Shaping a minibinder for Morphogenetic protein

A surface that mixes oily side chains with charged and polar groups poses a double problem. Covering the oily parts releases water, which is favorable, but any polar group buried along the way needs a new partner to replace the water it loses. The site considered here, on Morphogenetic protein, is such a surface, and the binder is a helical miniprotein of 92 residues.

The target sequence, which may be one domain of the protein: MSQVKERPILFSAPMVRAILSGQKTVTRRVLKVQPHIDASGNFCVGGANYGQDIYGKPVTNHFVSSDCPYGQPGDRLWVREAWQADAQVNEVAPRELSHGEPIRYPADGASRRTGCSMITPGKTRPSIHMPRWASRILLEITAVRVERLQEISRSDIRAEGLECPPELASDDVSPNYRDWYPAAWWELWESINGADSWNSNPWVWVVEFKRVKT

The starting binder: MSEEEKELLKAFKENAEELVAELDDPYVRGVVNKNTEEGKEAREELMELLWDFLLSANKLYKYLEEHDPEEIPEVDEIYEKVKLKFEEVMTQ

Co-folded model of the target and the binder:
Amino acid sequence: MSQVKERPILFSAPMVRAILSGQKTVTRRVLKVQPHIDASGNFCVGGANYGQDIYGKPVTNHFVSSDCPYGQPGDRLWVREAWQADAQVNEVAPRELSHGEPIRYPADGASRRTGCSMITPGKTRPSIHMPRWASRILLEITAVRVERLQEISRSDIRAEGLECPPELASDDVSPNYRDWYPAAWWELWESINGADSWNSNPWVWVVEFKRVKT
Amino acid sequence: MSEEEKELLKAFKENAEELVAELDDPYVRGVVNKNTEEGKEAREELMELLWDFLLSANKLYKYLEEHDPEEIPEVDEIYEKVKLKFEEVMTQ
């Protein structure tokens, strides 16, 4: 009997709205341990050498199948997002909340179905504290791979929930997606971790998904 | 202002508020700098919110530079406050 695994994944309110609208079907997440291509052309991660194929291209598929922290095609991701319980339970820790607690989701103002609900929205609780029972969005992974960040395709830009500049929406131009990705992320990273500690074109997990009806 | 500008500004402010809320969370503050599995998880989740914040900031700045540069100083103020808060928490 095969068992589908479910793992949490966090999205901000704008990304949650993009998922709910159907626009966002892919996400990119930076690998914690960055791969490199050695002098011989082999795909390497940490101390492991995954090699290259007969054409000299780096082989990534074994790494992807064994090490993707989000899962594999057919596995599921439950979405963590900012959430609100009733104001009367503002002092109650998430694990102590009744599973019947009415929940409001600031991303779009929707509420978990509780019949006739007259909740007074409480404080906005951080997504890291959202328990599985309060999550309303379930995703099924349809594909996983690793890529360099700057290799993103035009279709993937839209599927990330990003607005595509006019030049990226046209076949006329070879637009540089990198101009859109905020260099500010790596500037902030370097301000914390020291100059030259950030790679502006890192390897990323690319996780494609579809929304599952719940 | 235009509807597009309103939407971009809303997304930027929402991302800023979500990141700051997680940065101010007592559990997160207690674990984020520890060499533990809980600390690794908290740092990962903060980096995901940071990523969303920076993407929304980039889109907003690009739009404002072309269409409403007078709004940039106010956006700069929010951006810098978030940046300083993140730095404070991650280096405590």
């Amino acid at each position: 009997m095969s068992q589908v695994k479910e793992r949490p994944i966090l999205f901000s309110a704008p990304m949650v709205r993009a998922i709910l609208s159907g626009q966002k079907t892919v996400t990119r997440r930076v690998l914690k341990v960055q791969p490199h291509i050695d002098a011989s052309g082999n795909f390497c991660v940490g101390g492991a050498n995954y090699g290259q194929d007969i054409y000299g291209k780096p082989v990534t598929n074994h790494f992807v199948s064994s090490d993707c922290p989000y899962g594999q095609p057919g596995d599921r991701l439950w979405v963590r997002e900012a959430w609100q319980a009733d104001a009367q339970v503002n002092e109650v820790a998430p694990r102590e909340l009744s599973h019947g607690e009415p929940i409001r989701y600031p991303a779009d103002g929707a509420s978990r179905r509780t019949g006739c609900s007259m909740i007074t929205p409480g404080k906005t609780r951080p997504s890291i504290h959202m328990p599985r029972w309060a999550s309303r969005i379930l995703l099924e992974i349809t594909a996983v791979r690793v890529e360099r960040l700057q290799e993103i395709s035009r279709s993937d830009i839209r599927a990330e929930g990003l607005e595509c500049p006019p030049e990226l929406a046209s076949d006329d131009v070879s637009p540089n997606y990198r101009d859109w990705y905020p260099a500010a992320w790596w500037e902030l990273w370097e301000s914390i971790n020291g100059a030259d500690s950030w790679n502006s074109n890192p390897w990323v997990w690319v996780v494609e998904f579809k929304r599952v009806k719940t | 202002m235009s509807e597009e500008e309103k939407e971009l500004l809303k997304a930027f402010k929402e991302n800023a508020e979500e990141l700051v809320a997680e940065l101010d969370d007592p559990y997160v503050r207690g674990v984020v700098n520890k060499n533990t599995e809980e600390g690794k998880e908290a740092r990962e989740e903060l980096m995901e919110l940071l990523w969303d914040f920076l993407l929304s900031a980039n889109k907003l700045y690009k739009y404002l530079e072309e269409h409403d540069p007078e709004e940039i100083p106010e956006v700069d103020e929010i951006y810098e406050k978030v940046k300083l808060k993140f730095e404070e928490v991650m280096t405590q």

All structures and changes in binding described here come from computation, and none from experiment. The starting binder has no reliably predicted position on the target. It serves as the first working design, and each candidate is made from the current working design and compared with it.

The first candidate carries E22→L/L55→V, in binder helices 1 and 3. Neither original residue has contacts that can be assigned. The pair is predicted to strengthen binding and is carried forward. Binder L22 now rests on target I128, and binder V55 on target L162 and Y181. Replacing a carboxylate with leucine beside an isoleucine plausibly avoids the cost of burying a charge, but the substitutions arrive together, so neither can take the credit alone.

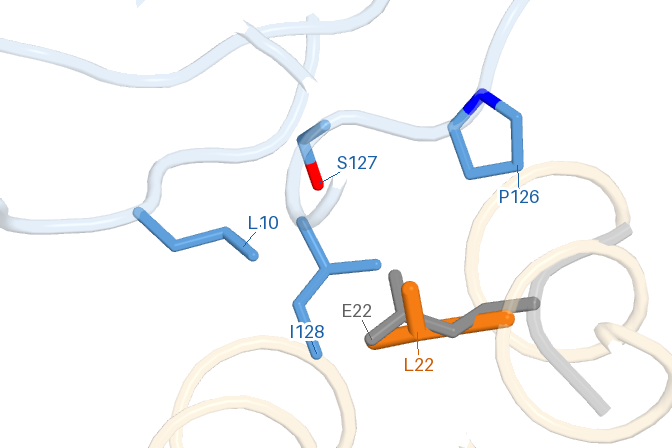
E22→L near target L10, P126 and I128, with the old side chain in gray, the new one in orange and target residues in blue. These views use one predicted model apiece and draw its polar contacts as dashes; the text follows the consensus of the predictions, so the two can differ.

Next comes E14→A/A42→G. In helix 1, E14 lies against target P14 and forms a salt bridge with target R17, while A42 in helix 3 only grazes target I128. The candidate scores far below the working design and is dropped. It has no dependable placement on the target. Alanine cannot make the salt bridge, and glycine tends to loosen a helix, so either change could be responsible.

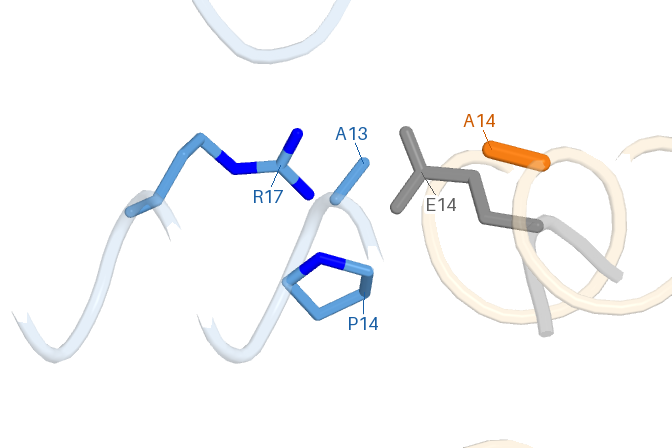
E14→A beside target A13, P14 and R17.

E18→D/N58→M alters two residues that hydrogen-bond to the target's backbone. Binder E18, in helix 1, bonds to target A13 and touches S12; binder N58, in helix 3, bonds to target D179 and W180 and leans on the latter. Computed binding goes down sharply, and the pair is discarded. No clear bound arrangement remains. Aspartate may be too short to reach the backbone, and methionine lacks the amide that asparagine bonds through.

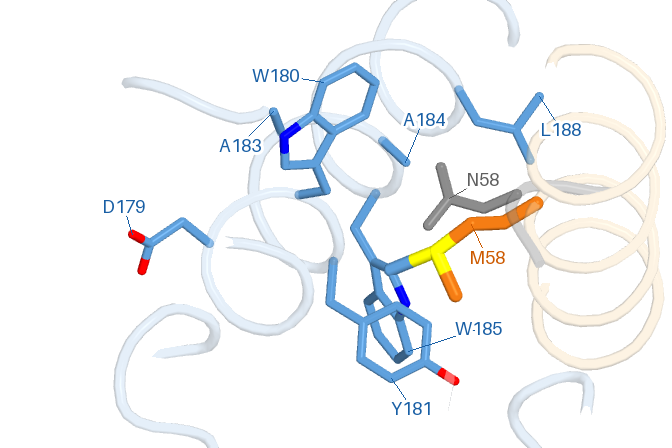
N58→M among target D179, W180, Y181 and W185.

In E4→W/E48→K, binder E4 starts near the like-charged target E167. Binder E48, in helix 3, forms a salt bridge with target R29 and a hydrogen bond to the backbone of target L10. The combination is predicted to destabilize the complex greatly and is not kept. The binder can no longer be placed with confidence. Lysine would face arginine with the same charge, a likely penalty, although the tryptophan's effect cannot be separated out.

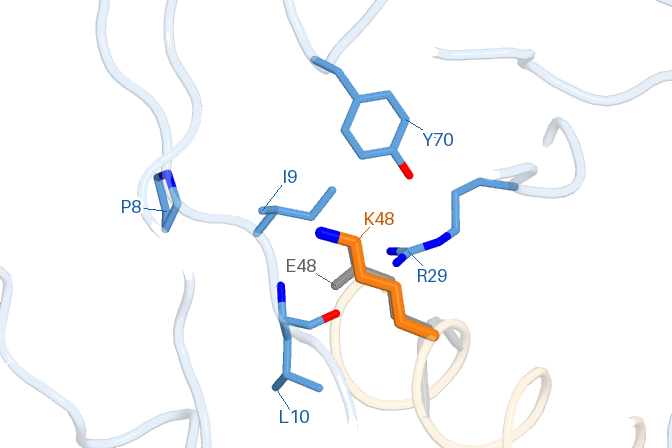
E48→K, overlaid on the earlier design's pose, near target L10, R29 and Y70.

The single substitution L54→Q changes a helix 3 leucine that sits against target A184, W185 and L188. It is expected to hurt badly, so leucine stays. The prediction offers no trustworthy new contacts, but here the loss belongs to one position. Glutamine is close to leucine in size, which suggests that the trouble is a polar amide on a hydrophobic patch.

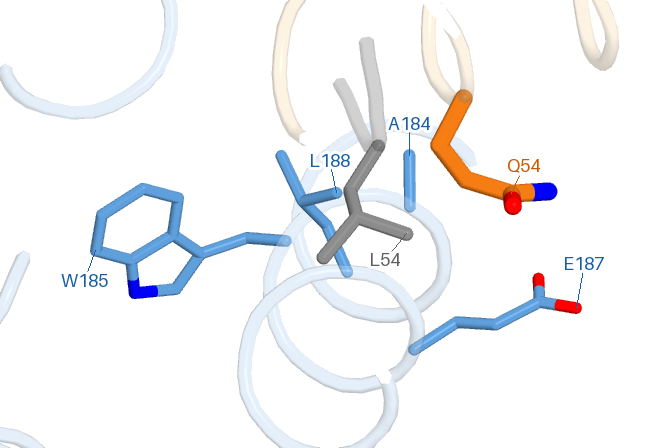
L54→Q facing target A184, W185 and L188.

E14→L/E18→Q removes two charges from helix 1, where E14 pairs with target R17 and E18 bonds to the backbone of target A13. Predicted binding is much weaker, and both glutamates remain. The candidate finds no settled position. Leucine cannot pair with arginine, and neutral glutamine is generally a weaker hydrogen-bond acceptor than glutamate, so both changes may contribute.

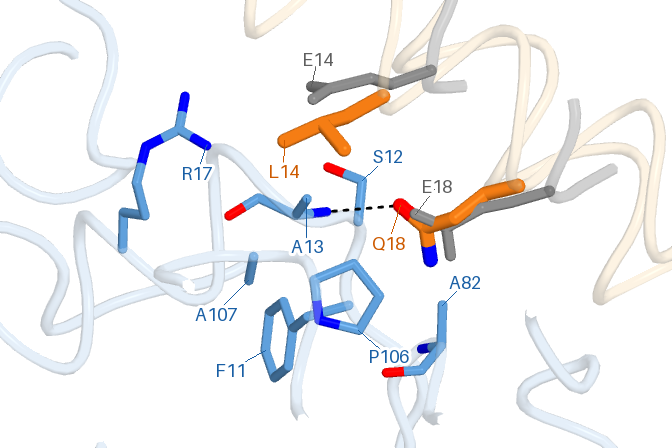
E14→L/E18→Q near target S12, A13 and R17.

With E14→H, the binder glutamate that meets target P14 and R17 changes alone. This candidate scores far below the working design and is set aside. Its placement is again uncertain. Histidine is polar but mostly uncharged, and like alanine and leucine it offers target R17 no negative partner. The simplest inference is that binder position 14 needs its carboxylate.

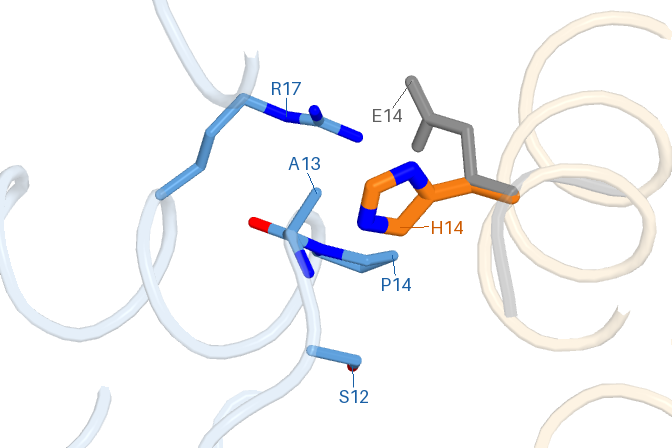
E14→H, overlaid on the earlier design's pose, beside target P14 and R17.

K59→R exchanges one positive side chain for another in helix 3. The lysine hydrogen-bonds to the backbone of target E163 and lies against target W180. Computed binding goes up by a large margin, and R59 joins the working design. Arginine keeps the backbone bond and now rests on target L162 and E163, while binder E48 loses its bond to the backbone of target L10. The broad, flat guanidinium group probably combines packing and hydrogen bonding here better than lysine's small amino group does.

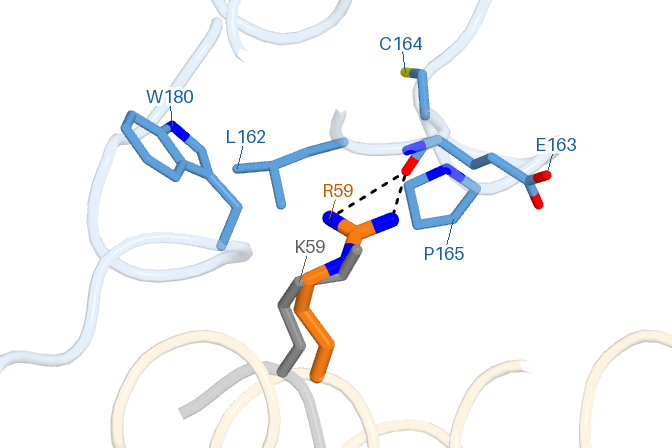
K59→R near target L162, E163 and W180.

The next candidate is E48→N/Y79→F. Binder E48 still pairs with target R29, and Y79, in helix 4, just brushes target A184. Together the changes are predicted to weaken binding greatly, and neither is adopted. N48 holds target R29 through a hydrogen bond in place of the salt bridge, and F79 meets target P182 and W185. Binder M47 and W51 both lose target W185, despite some new contacts elsewhere. The missing charge pair or the disturbed hydrophobic packing could explain the drop.

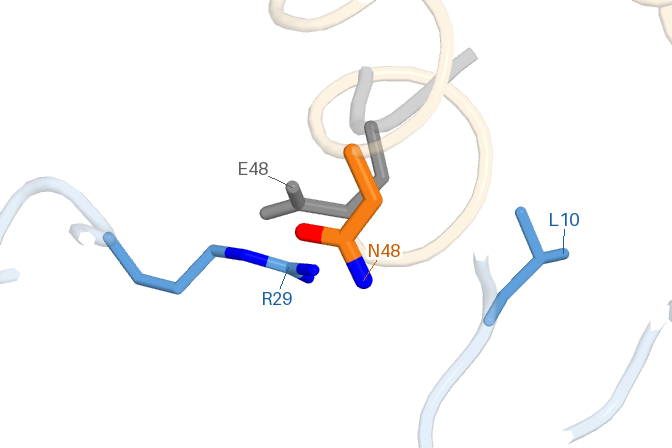
E48→N beside target L10 and R29.

K10→R/A21→L lies entirely in helix 1. K10 sits near the like-charged target R17, and A21 scarcely reaches target P126. The pair is expected to help, and both substitutions enter the working design. L21 covers target T124 and P126, and R10 lies against target R17 despite their shared charge. Binder D25 also gains contact with target P126, while binder W51 loses target Y181. Leucine may fill space that alanine leaves empty, and arginines can stack on one another, but their separate contributions are unknown.

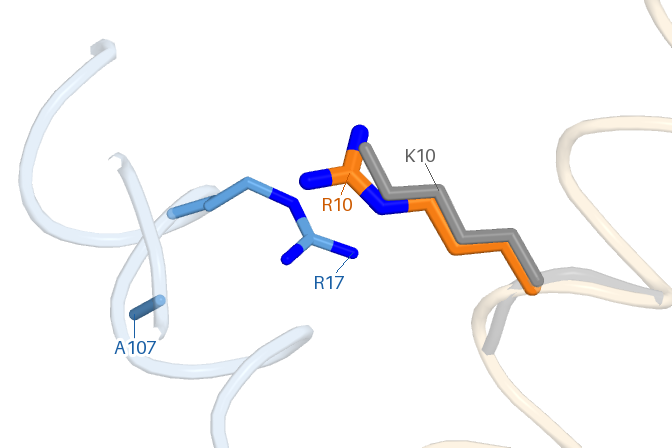
K10→R near target R17 and A107.

In N15→H/Y79→F, the helix 1 asparagine starts hydrogen-bonded to target S12 and touching P14, and the tyrosine skims target A184. The candidate scores below the working design and is dropped. H15 preserves the asparagine's contacts and F79 reaches target W185. Binder L22 and E48 gain contacts too, but binder D52 loses its hydrogen bond and packing with target S12. The bulkier histidine may displace it, though Y79→F, present in two unfavorable candidates, is also a suspect.

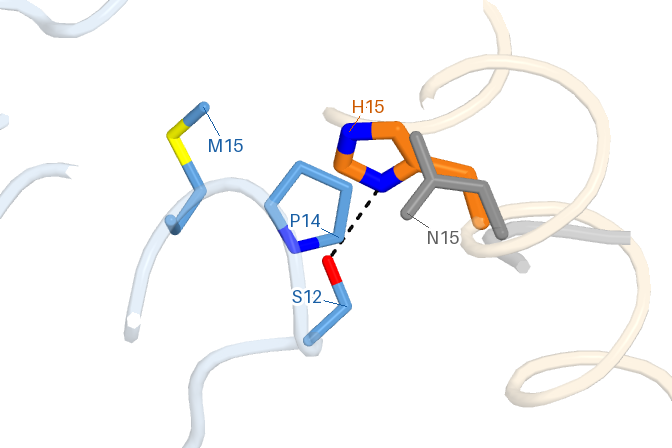
N15→H beside target S12, P14 and M15.

R10→W/D52→L puts hydrophobic side chains in place of the arginine lying on target R17 and the helix 3 aspartate bonded to target S12. Computed binding falls steeply, leaving the working design as it is. No reliable complex emerges. Leucine could deprive the serine hydroxyl of a partner, and tryptophan may fit poorly beside target R17; this pair cannot distinguish the two.

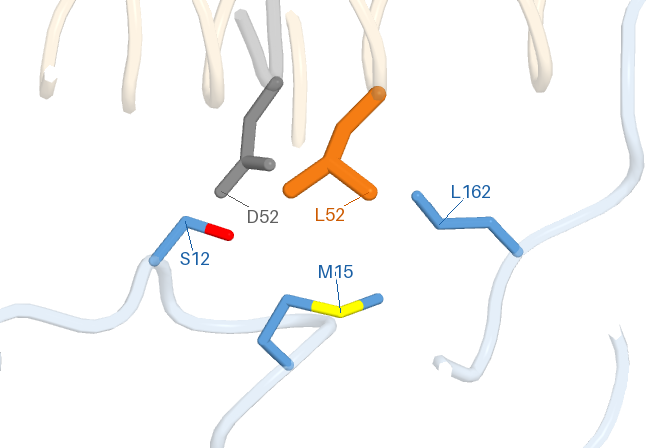
D52→L near target S12, M15 and L162.

F86→L trims a helix 4 residue that rests on target I192. Predicted binding is essentially unchanged, and phenylalanine is retained. Leucine touches target L188 and I192, while binder M47 and L50 pick up target N193 and I192, respectively. The position appears to accept either hydrophobic shape, and added contacts do not necessarily improve a prediction.

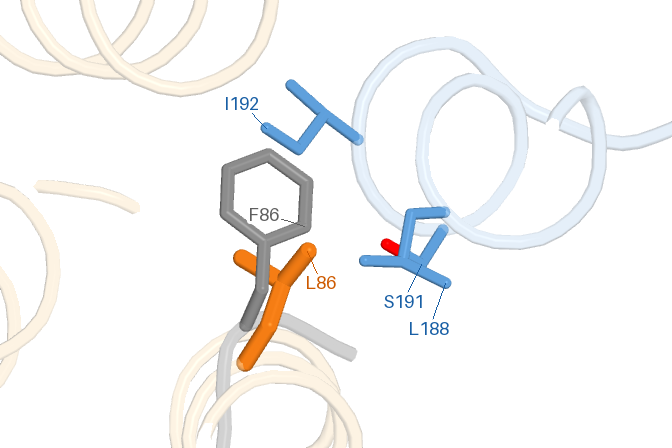
F86→L facing target L188, S191 and I192.

M47→F/R59→V changes two places along helix 3. M47 lies on target W185 and W189, and R59 touches target L162 and bonds to the backbone of E163. The pair is predicted to destabilize the complex and is not carried forward. F47 keeps only target W189. V59 contacts target P165 and W180, and binder N58 and K62 also gain contact with that tryptophan. These gains apparently fail to repay the lost backbone bond, the lost packing at position 47, or both.

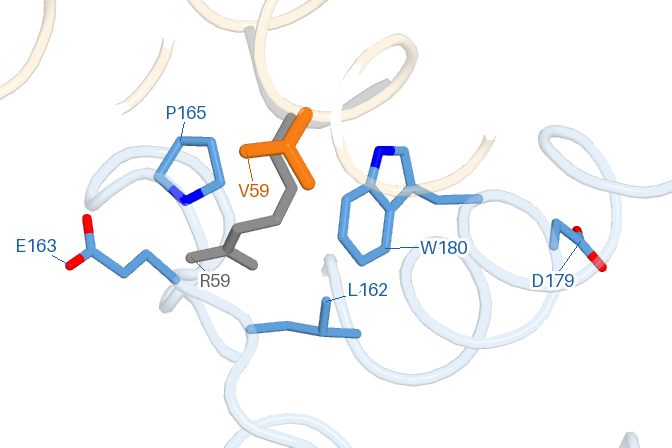
R59→V among target L162, E163, P165 and W180.

A11→E/R59→K replaces a helix 1 alanine touching target P14 and restores lysine where arginine engages target L162 and E163. This candidate scores far below the working design, which keeps A11 and R59. E11 still touches target P14, and binder W51 regains target Y181, but K59 makes only glancing contact with target L162 and has no backbone bond. That agrees with the earlier preference for arginine, although the new charge at position 11 may add to the cost.

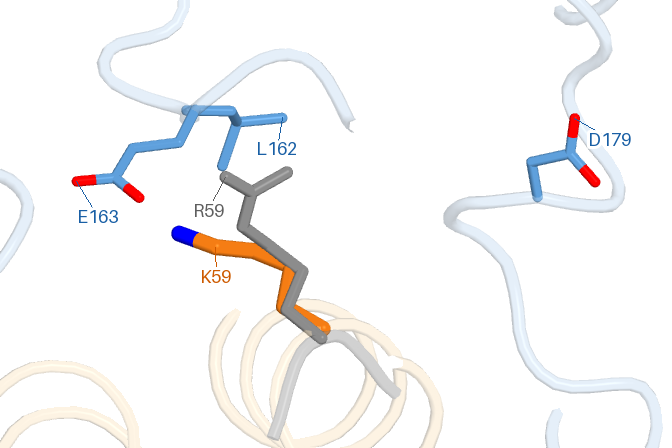
R59→K near target L162, E163 and D179.

In L22→Y/K83→V, the original leucine rests on target I128 and the helix 4 lysine lies along target L188. The substitutions are expected to hurt severely and are discarded. Without a credible bound position, the reason is conjecture: tyrosine may be too large for the space by target I128, and valine too short to replace lysine's long carbon chain.

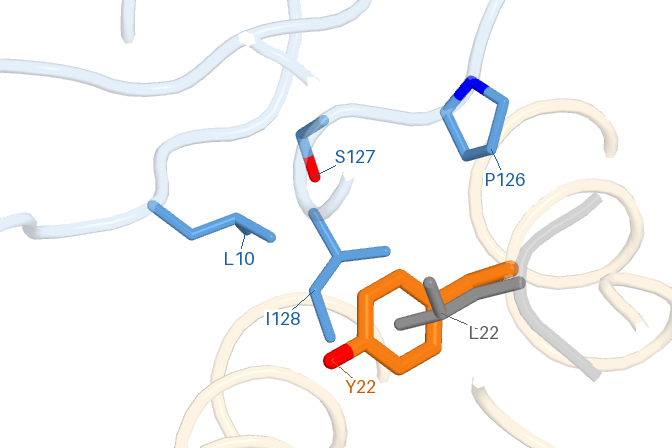
L22→Y beside target L10, P126 and I128.

E44→W/V55→S acts on helix 3, where E44 forms a salt bridge with target K32 and V55 sits on target L162 and P182. Computed binding goes down, and the working design stands. The binder shifts: W44 lies across target V30, K32 and I192, while S55 has no lasting contact. Binder R43 moves onto target L188, S191 and I192, and binder K83, F86 and M90 lose their packing there. The new contacts seem not to compensate for the charge pair and hydrophobic packing given up.

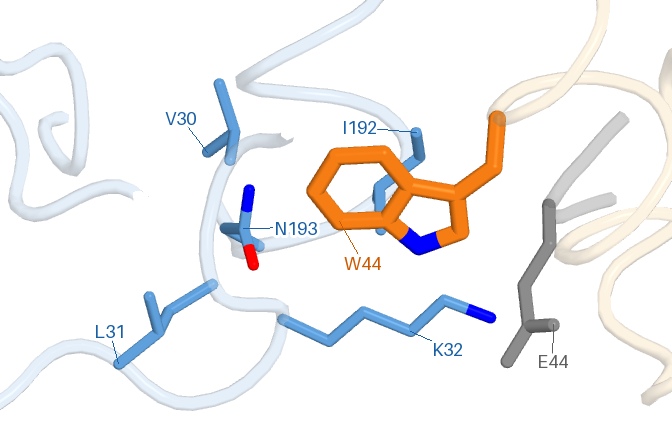
E44→W near target V30, K32 and I192.

The best design overall carries K10→R/A21→L/E22→L/L55→V/K59→R. It scores far above the starting binder, and its interface is predicted with confidence.

Its sequence: MSEEEKELLRAFKENAEELVLLLDDPYVRGVVNKNTEEGKEAREELMELLWDFLVSANRLYKYLEEHDPEEIPEVDEIYEKVKLKFEEVMTQ

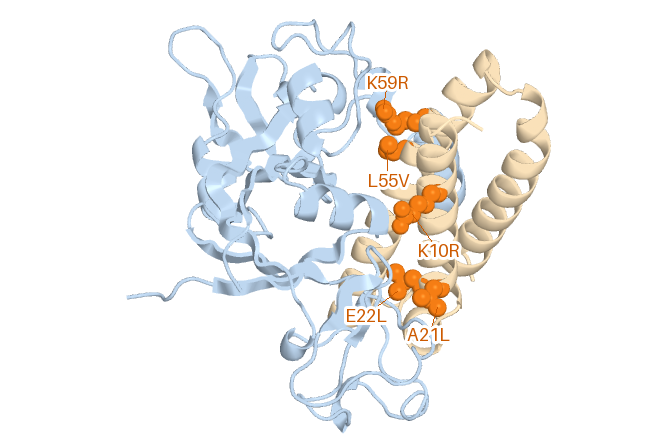
The whole final complex, with the target in pale blue, the binder in pale orange and the side chains that differ from the start as orange spheres.

Against this target, the predictions favor a hydrophobic face on binder helix 3. M47, L50, W51, L54 and V55 cover the patch around target L162, P182, W185, L188 and W189, with the most direct evidence for L54. Binder K83, F86 and M90 extend the cover over target L188 and I192, and leucine serves about equally at position 86. On helix 1, leucines at 21 and 22 suit target T124, P126 and I128, though each arrives with another substitution.

Around this packing, the predictions favor matched polar groups. The clearest cases are glutamate at binder position 14, facing target R17, and arginine at 59, bonded to the backbone of target E163. Paired substitutions give less direct support for keeping binder E44 and E48 opposite target K32 and R29, binder N15 and D52 on target S12, and binder E18 and N58 on the target backbone. The changes to avoid, as modelled, are neutralizing or reversing those acidic partners, putting polar side chains on the hydrophobic face, and adding bulk at the expense of an existing salt bridge or hydrogen bond.